Target, a DUF1569 domain-containing protein from Bacteroidota: MKSIFEKEALEEILTRIGQLQPNAERQWGKMNVEQMLAHCNETMLVVTDQKTTKRSLLGRIIGPIFKKDYLGEKPLRRNSPTNPQFVVVDERVFAREKELLMTLVKQFSQGGEAKCTKQAHSFFGPFTPKEWGTSTYKHLDHHLQQFGA

Starting minibinder, 63 residues: MLTPREQRVVDEGKRMVREHLEEHGDSPEALDELVRQAAQLVADFRGLNVEDVVAVAEGMIYA

In silico complex, binder last:
């Protein structure tokens, strides 16, 4: 499993983000590309401790059952609704969101496992720093594929 | 921090999950039913529509 804390994985993700264009077409879902970037920014703000998140009551009940698959090799399911805490429906500016995402991903990756948030994942509960590294890569990879990157 | 009522719902939900897995296993069909049962428990507690709770759970699990 790739981790965003690995230099090669960071460089790959930054290259893929950099290749996105304002007219990139989504392959699934309902967000446009700037809304997807903003969605990713909202999740990156949580893992860098710049935004707080609340634990889901349902996640406390069933989250453990699905955590292994979420952290595993199986790709994330397409066309699933987004966690309401991270839904973006308003207008966004592509260039601003792209620049911010590259900044936050660099910050998170270069801060390393020692600087991971101590917050629990909203649905799955506590993650180890290693789990944050792999799940962050997987989540970014999913949304980049969503837009052909 | 969970309220006492929230904690009771979580405890009931976890018991329901354990019993469902023991009786029905973890096939895709069994897990789909489990998600719906847990979503129903939460929807009843929160006064929400169960279909909305299921949709959110699927989004949280898979995106």
């Amino acid at each position: 499993m790739k981790s965003i804390f690995e230099k090669e994985a960071l460089e790959e993700i930054l290259t893929r983000i950099g290749q996105l264009q304002p007219n990139a077409e989504r392959q699934w879902g309902k967000m446009n590309v700037e809304q997807m970037l903003a969605h990713c920014n909202e999740t990156m703000l949580v893992v860098t401790d710049q935004k707080t998140t609340k634990r889901s009551l349902l996640g406390r009940i069933i989250g453990p059952i699905f955590k292994k698959d979420y952290l595993g090799e199986k790709p994330l399911r397409r066309n699933s609704p987004t966690n309401p805490q991270f839904v973006v429906v308003d207008e966004r500016v592509f260039a601003r969101e792209k620049e911010l995402l590259m900044t936050l991903v660099k910050q998170f990756s270069q801060g390393g496992e020692a600087k991971c948030t101590k917050q629990a994942h909203s649905f799955f509960g506590p993650f180890t720093p290693k789990e944050w590294g792999t799940s962050t890569y997987k989540h970014l990879d999913h949304h980049l594929q969503q837009f052909g990157a | 921090m969970l309220t006492p009522r929230e904690q009771r719902v979580v405890d009931e939900g976890k018991r329901m999950v354990r019993e469902h897995l023991e009786e029905h296993g973890d096939s895709p069909e069994a897990l789909d039913e489990l998600v719906r049962q847990a979503a129903q428990l939460v929807a009843d507690f929160r006064g929400l529509n169960v279909e909305d709770v299921v949709a959110v759970a699927e989004g949280m699990i898979y995106a």

The site centred on a largely hydrophobic helical stretch of the target, comprising L57, L58, R60, I61, I62, I65 and F66. The binder's first two helices lay along it, while the third also reached target loop residues R77, P84 and F123, and the C-terminus met target H139. Both chains had an isoleucine at position 61. All structures and binding changes here were computed from predicted interfaces rather than measured.

## Variant 1: E58R/A63G

Binder E58, in helix 3, grazed target S80, and the terminal A63 made a backbone hydrogen bond to target H139. The pair left predicted binding about the same and was not kept. R58 found no stable partner, and the G63 backbone bonded to target S80 instead, perhaps an even trade.

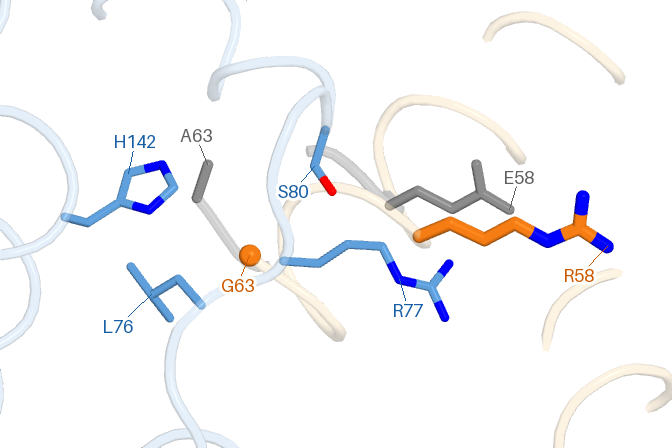
A63G and E58R beside target L76, R77, S80 and H142, with old side chains gray, new ones orange and target residues blue. The close-ups each come from a single predicted structure, whose polar contacts are dashed; some don't hold up in repeat predictions, and the text doesn't count them.

## Variant 2: V42K/Y62A

Binder V42, in helix 2, rested on target L58, and Y62, in helix 3, lay against target R77. When both were replaced, the modelled complex was far weaker, with no reliable pose. A charge beside leucine or the loss of the aromatic ring could have been responsible.

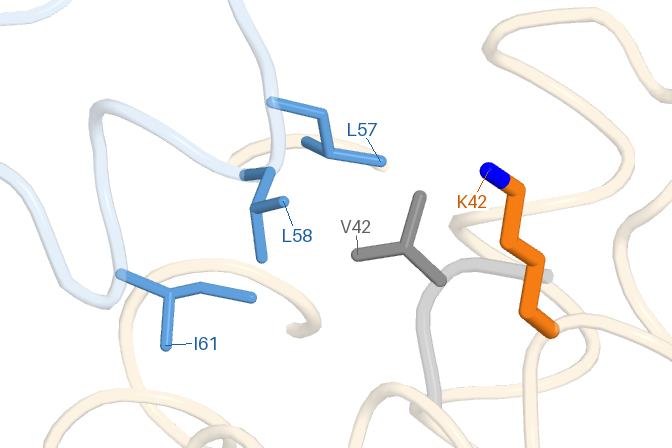
V42K laid onto the parent's pose, with target L57, L58 and I61.

## Variant 3: K14P/I61L

Binder K14, in helix 1, brushed target R60 and I61, while binder I61, in helix 3, sat against target F66 and F123. Judged against the parent sequence, the predicted hold was far looser. The leucine kept both contacts and added target F124, so suspicion fell on the helix-breaking proline, although neither substitution was tested alone.

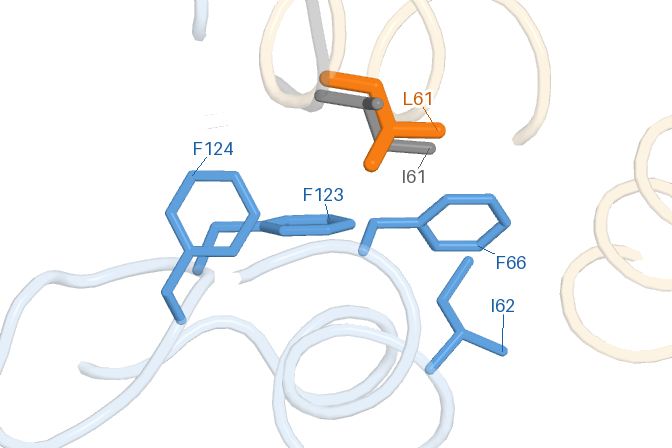
I61L among target I62, F66, F123 and F124.

## Variant 4: P4E/V9L

In binder helix 1, P4 had no persistent target contact, and V9 just reached target I61. Computed binding stayed about level, and the parent sequence remained. E4 stayed clear of the target and L9 only skimmed its L57 and I61, suggesting that both were peripheral in this design.

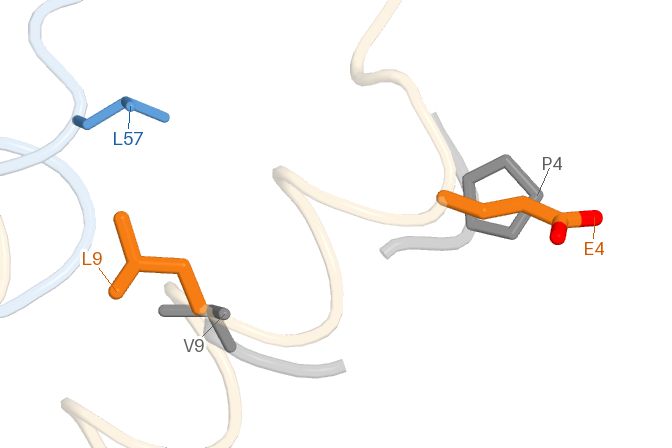
V9L and P4E with target L57.

## Variant 5: E6R/A57G

Binder E6, in helix 1, leaned on target L57, and A57, in helix 3, on target L58. The variant was expected to bind about as tightly as the parent sequence and was set aside. Both contacts became glancing, so neither seemed essential.

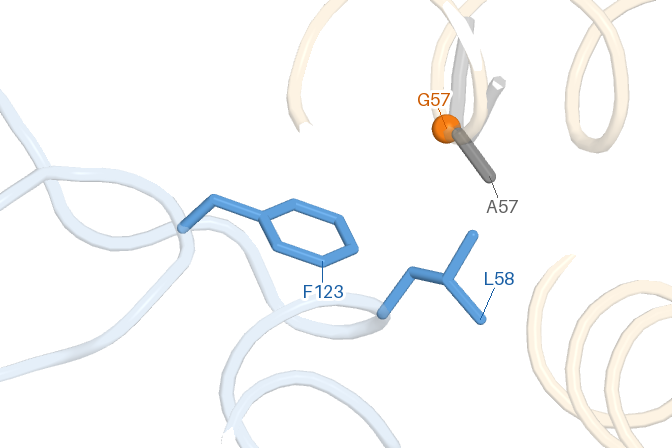
A57G near target L58 and F123.

## Variant 6: E29A/M60A

Binder E29, in helix 2, lay off the interface, while M60, in helix 3, touched target N83 and F123. Scoring suggested essentially unchanged binding, and neither substitution was retained. A60 still reached target F123, so the methionine's extra length appeared dispensable.

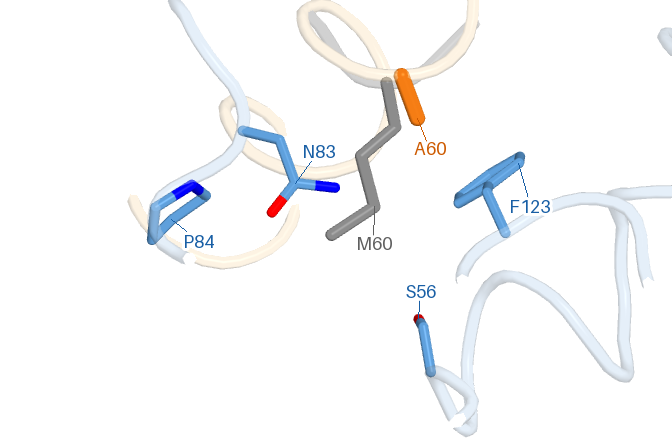
M60A with target S56, N83, P84 and F123.

## Variant 7: A39Q/E58Y

Binder A39, in helix 2, lightly touched target L58, as E58 did target S80. These substitutions hurt predicted binding badly and left no trustworthy pose. Glutamine may have crowded target L58, but the tyrosine could not be ruled out.

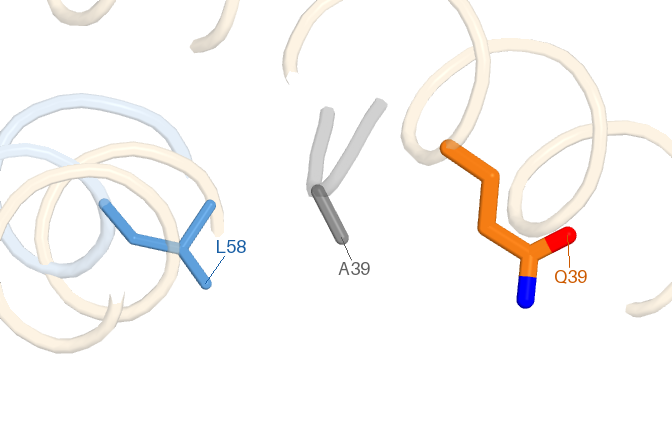
A39Q laid onto the parent's pose, with target L58.

## Variant 8: E6D/A38K

Binder E6 lay on target L57, and A38, in helix 2, skirted target L58, I61 and I62. With the pair introduced, the predicted complex was weaker. D6 kept little contact, K38 pressed against target I61 and I62, and binder L34 lost target I65. Since loosening position 6 had been tolerated before, a lysine among hydrophobic residues was the likelier cause.

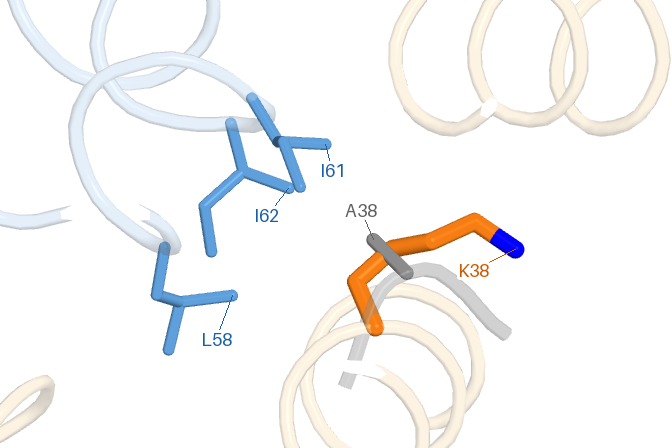
A38K with target L58, I61 and I62.

## Variant 9: K14R/G59S

Binder K14 made marginal contact with target R60 and I61, and G59, in helix 3, with target S80 and P81. The variant's modelled hold was firmer, and it became the parent sequence. R14 hydrogen-bonded to the backbone of target R60, while S59 had no lasting contact and helix 3 shed some packing. The new bond may have helped, or serine may have steadied the helix better than glycine.

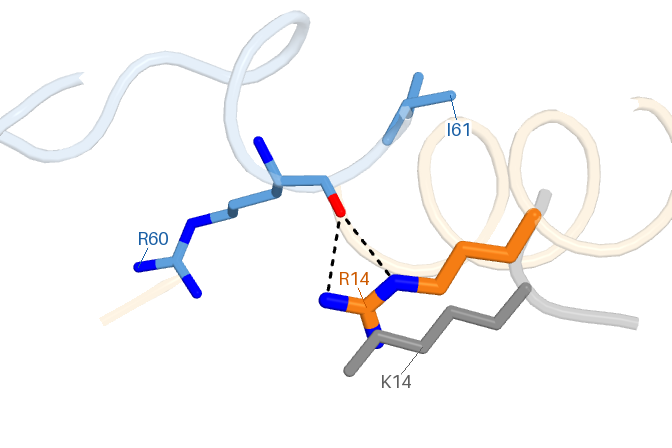
K14R beside target R60 and I61.

## Variant 10: G13Y/Y62Q

Binder G13, in helix 1, grazed target I61, and Y62 rested on target R77. Predicted binding dropped sharply. Yet Y13 packed against target I61, and Q62 kept target R77 and bonded to its backbone. Binder E6 and L34 lost their packing, possibly because the new ring wedged the surfaces apart, but the contacts did not readily explain so large a fall.

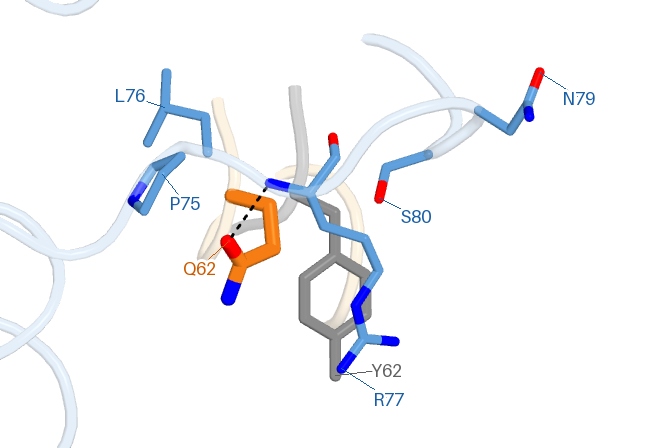
Y62Q with target P75, L76, R77, N79 and S80.

## Variant 11: L2D/I61K

Binder L2, in the N-terminal loop, lay against target R60, and binder I61 against target F66 and F123. One would expect this variant to bind more weakly than the parent sequence. D2 let go of the target, while K61 lost target F123 and approached the positive charge of target R77. Lost nonpolar contact and repulsion were both plausible costs.

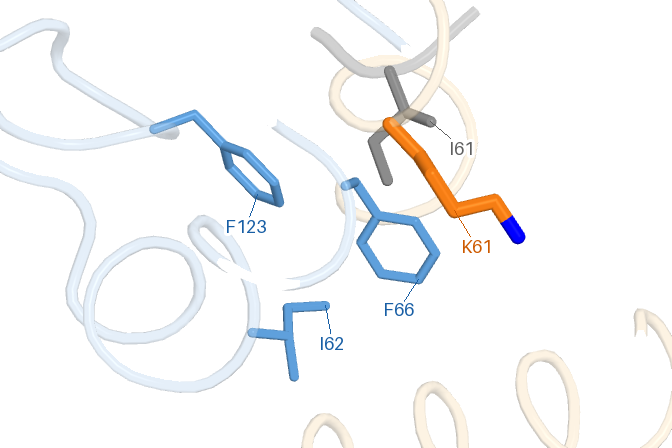
I61K among target I62, F66 and F123.

## Variant 12: A39G/A63G

Binder A39 brushed target L58, while A63 now sat against target L76 and H142, with a backbone hydrogen bond to the latter. Scoring suggested better binding, and both glycines were carried forward. Each touched the target only lightly, but binder V10 gained packing with target I61, and binder A57 with target L58. Removing the methyl groups may have let the helices settle closer. A63G had brought no gain in variant 1, which hinted at G39 or at a dependence on context.

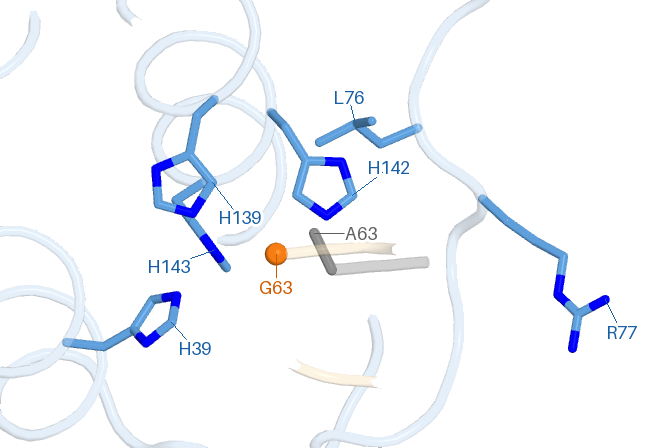
A63G with target H39, L76, R77, H139, H142 and H143.

## Variant 13: R14K/E58R

Binder R14 bonded to the backbone of target R60, and E58 had no regular partner. The pair made no appreciable difference to predicted binding, so the parent sequence stood. K14 lost the bond, while R58 gained one to target N79 despite nearing target R77. Either the effects cancelled, or the R14 bond mattered less than variant 9 implied.

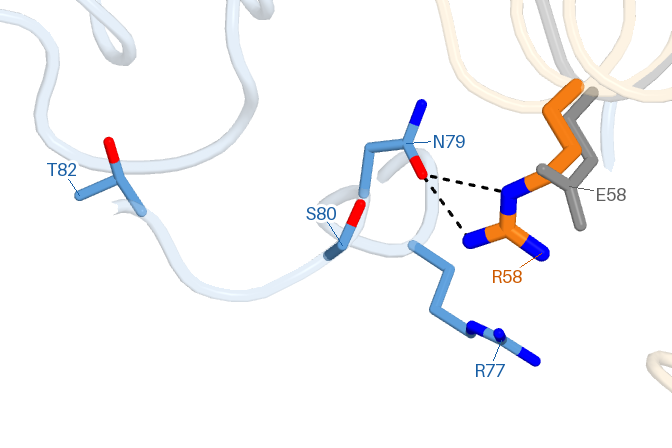
E58R near target R77, N79, S80 and T82.

## Variant 14: E6A/V42Y

Binder E6 touched target L57, and V42 fitted against target L57 and L58. Once they were substituted, the computed complex was much weaker. Both new residues kept those partners, but binder V10 lost target I61. Given the tolerance for E6R and the poor showing of the V42K variant, position 42 probably needed a compact hydrophobic side chain.

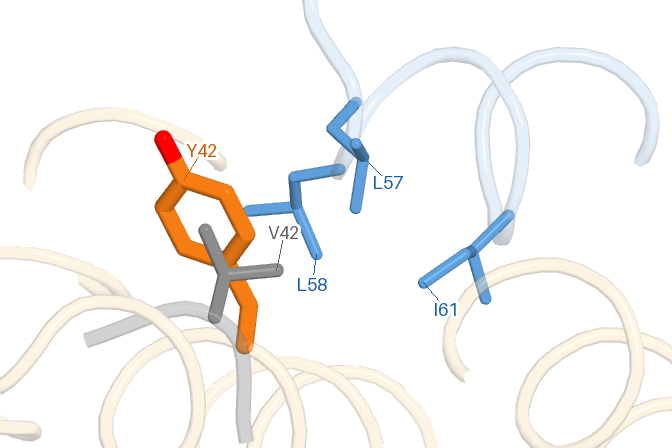
V42Y with target L57, L58 and I61.

## Variant 15: A57R/S59N

Binder A57 nestled against target L58 and F123, and S59 just reached target H39. Relative to the parent sequence, the predicted grip was far looser. The pose shifted: R57 had no stable contact, N59 met target P81, and binder I61 left target F66 and F123 for L76 and H142. Arginine was probably too large for a position that had accepted alanine and glycine.

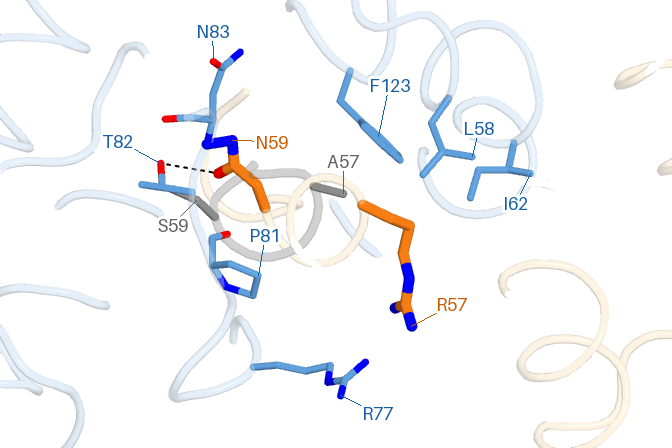
S59N and A57R with target L58, I62, R77, P81, T82, N83 and F123.

## Variant 16: V10W/E58R

Binder V10, in helix 1, lay against target R60 and I61, while E58 remained unengaged. Predicted binding rose, and this variant became the parent sequence. W10 kept both contacts and hydrogen-bonded to the backbone of target R60, while binder R14 moved its bond to the backbone of target I61. R58 merely sat near the like charge of target R77 and had twice accompanied no gain, so the indole, with its broad face and hydrogen-bond donor, was the likelier contributor.

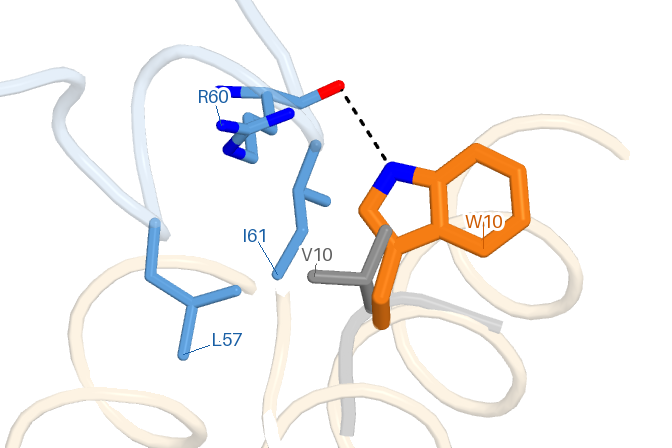
V10W beside target L57, R60 and I61.

## Variant 17: L2F/I61P

Binder L2 rested on target R60, and binder I61 on target F66 and F123. This variant was expected to bind far more weakly than the parent sequence, and no dependable pose emerged. Proline probably distorted helix 3 where it met the aromatic rings, though F2 may have contributed.

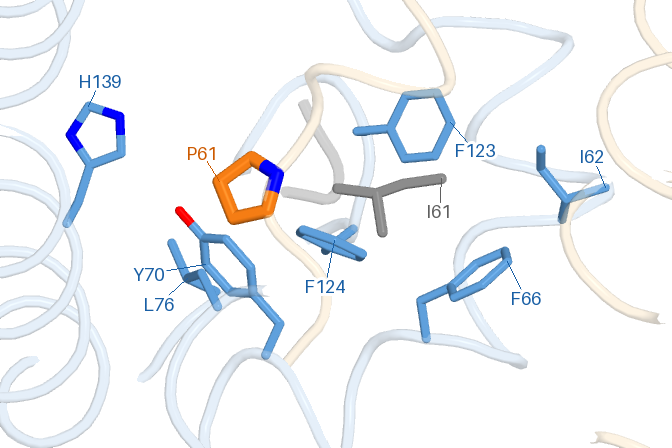
I61P laid onto the parent's pose, with target I62, F66, Y70, L76, F123, F124 and H139.

## The final design and the target's preferences

The best design was variant 16, which carried V10W/K14R/A39G/E58R/G59S/A63G and was predicted to bind far better than the start, with a confidently modelled interface.

Final sequence: MLTPREQRVWDEGRRMVREHLEEHGDSPEALDELVRQAGQLVADFRGLNVEDVVAVARSMIYG

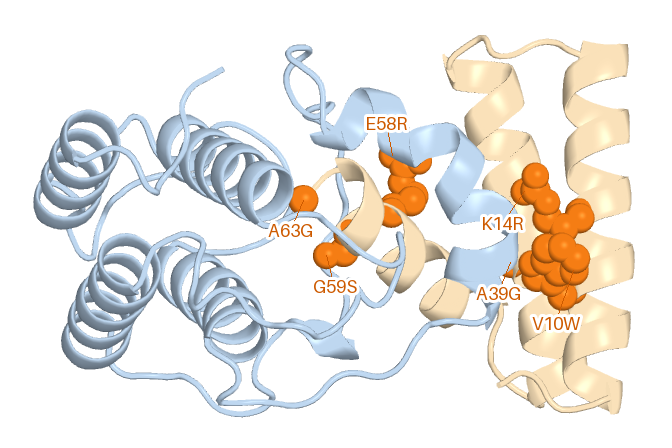
The final complex, with the target pale blue, the binder pale orange and side chains that differ from the start as orange spheres.

The predictions favored a hydrophobic face along the target's helical stretch. Binder V9 and F45 covered target L57, binder V42 met target L58, and binder V17, L31, L34 and V35 spanned target I61, I62, I65 and F66. Binder I61 bridged target F66 and F123, while binder Y62 packed against target R77 and binder D32 formed a salt bridge with it. At binder positions 10 and 14, the favored side chains were large ones able both to pack and to donate hydrogen bonds to the target backbone at R60 and I61.

Elsewhere on the binder, the predictions favored small residues at 38, 39 and 57, a compact hydrophobe at 42 and retention of Y62, with more latitude at 4, 29 and 60. Because substitutions came in pairs, the things to avoid remained inferences: lysine facing the hydrophobic patch at 38, 42 or 61, added bulk at 13, 39, 42 or 57, and proline at the helical positions 14 and 61.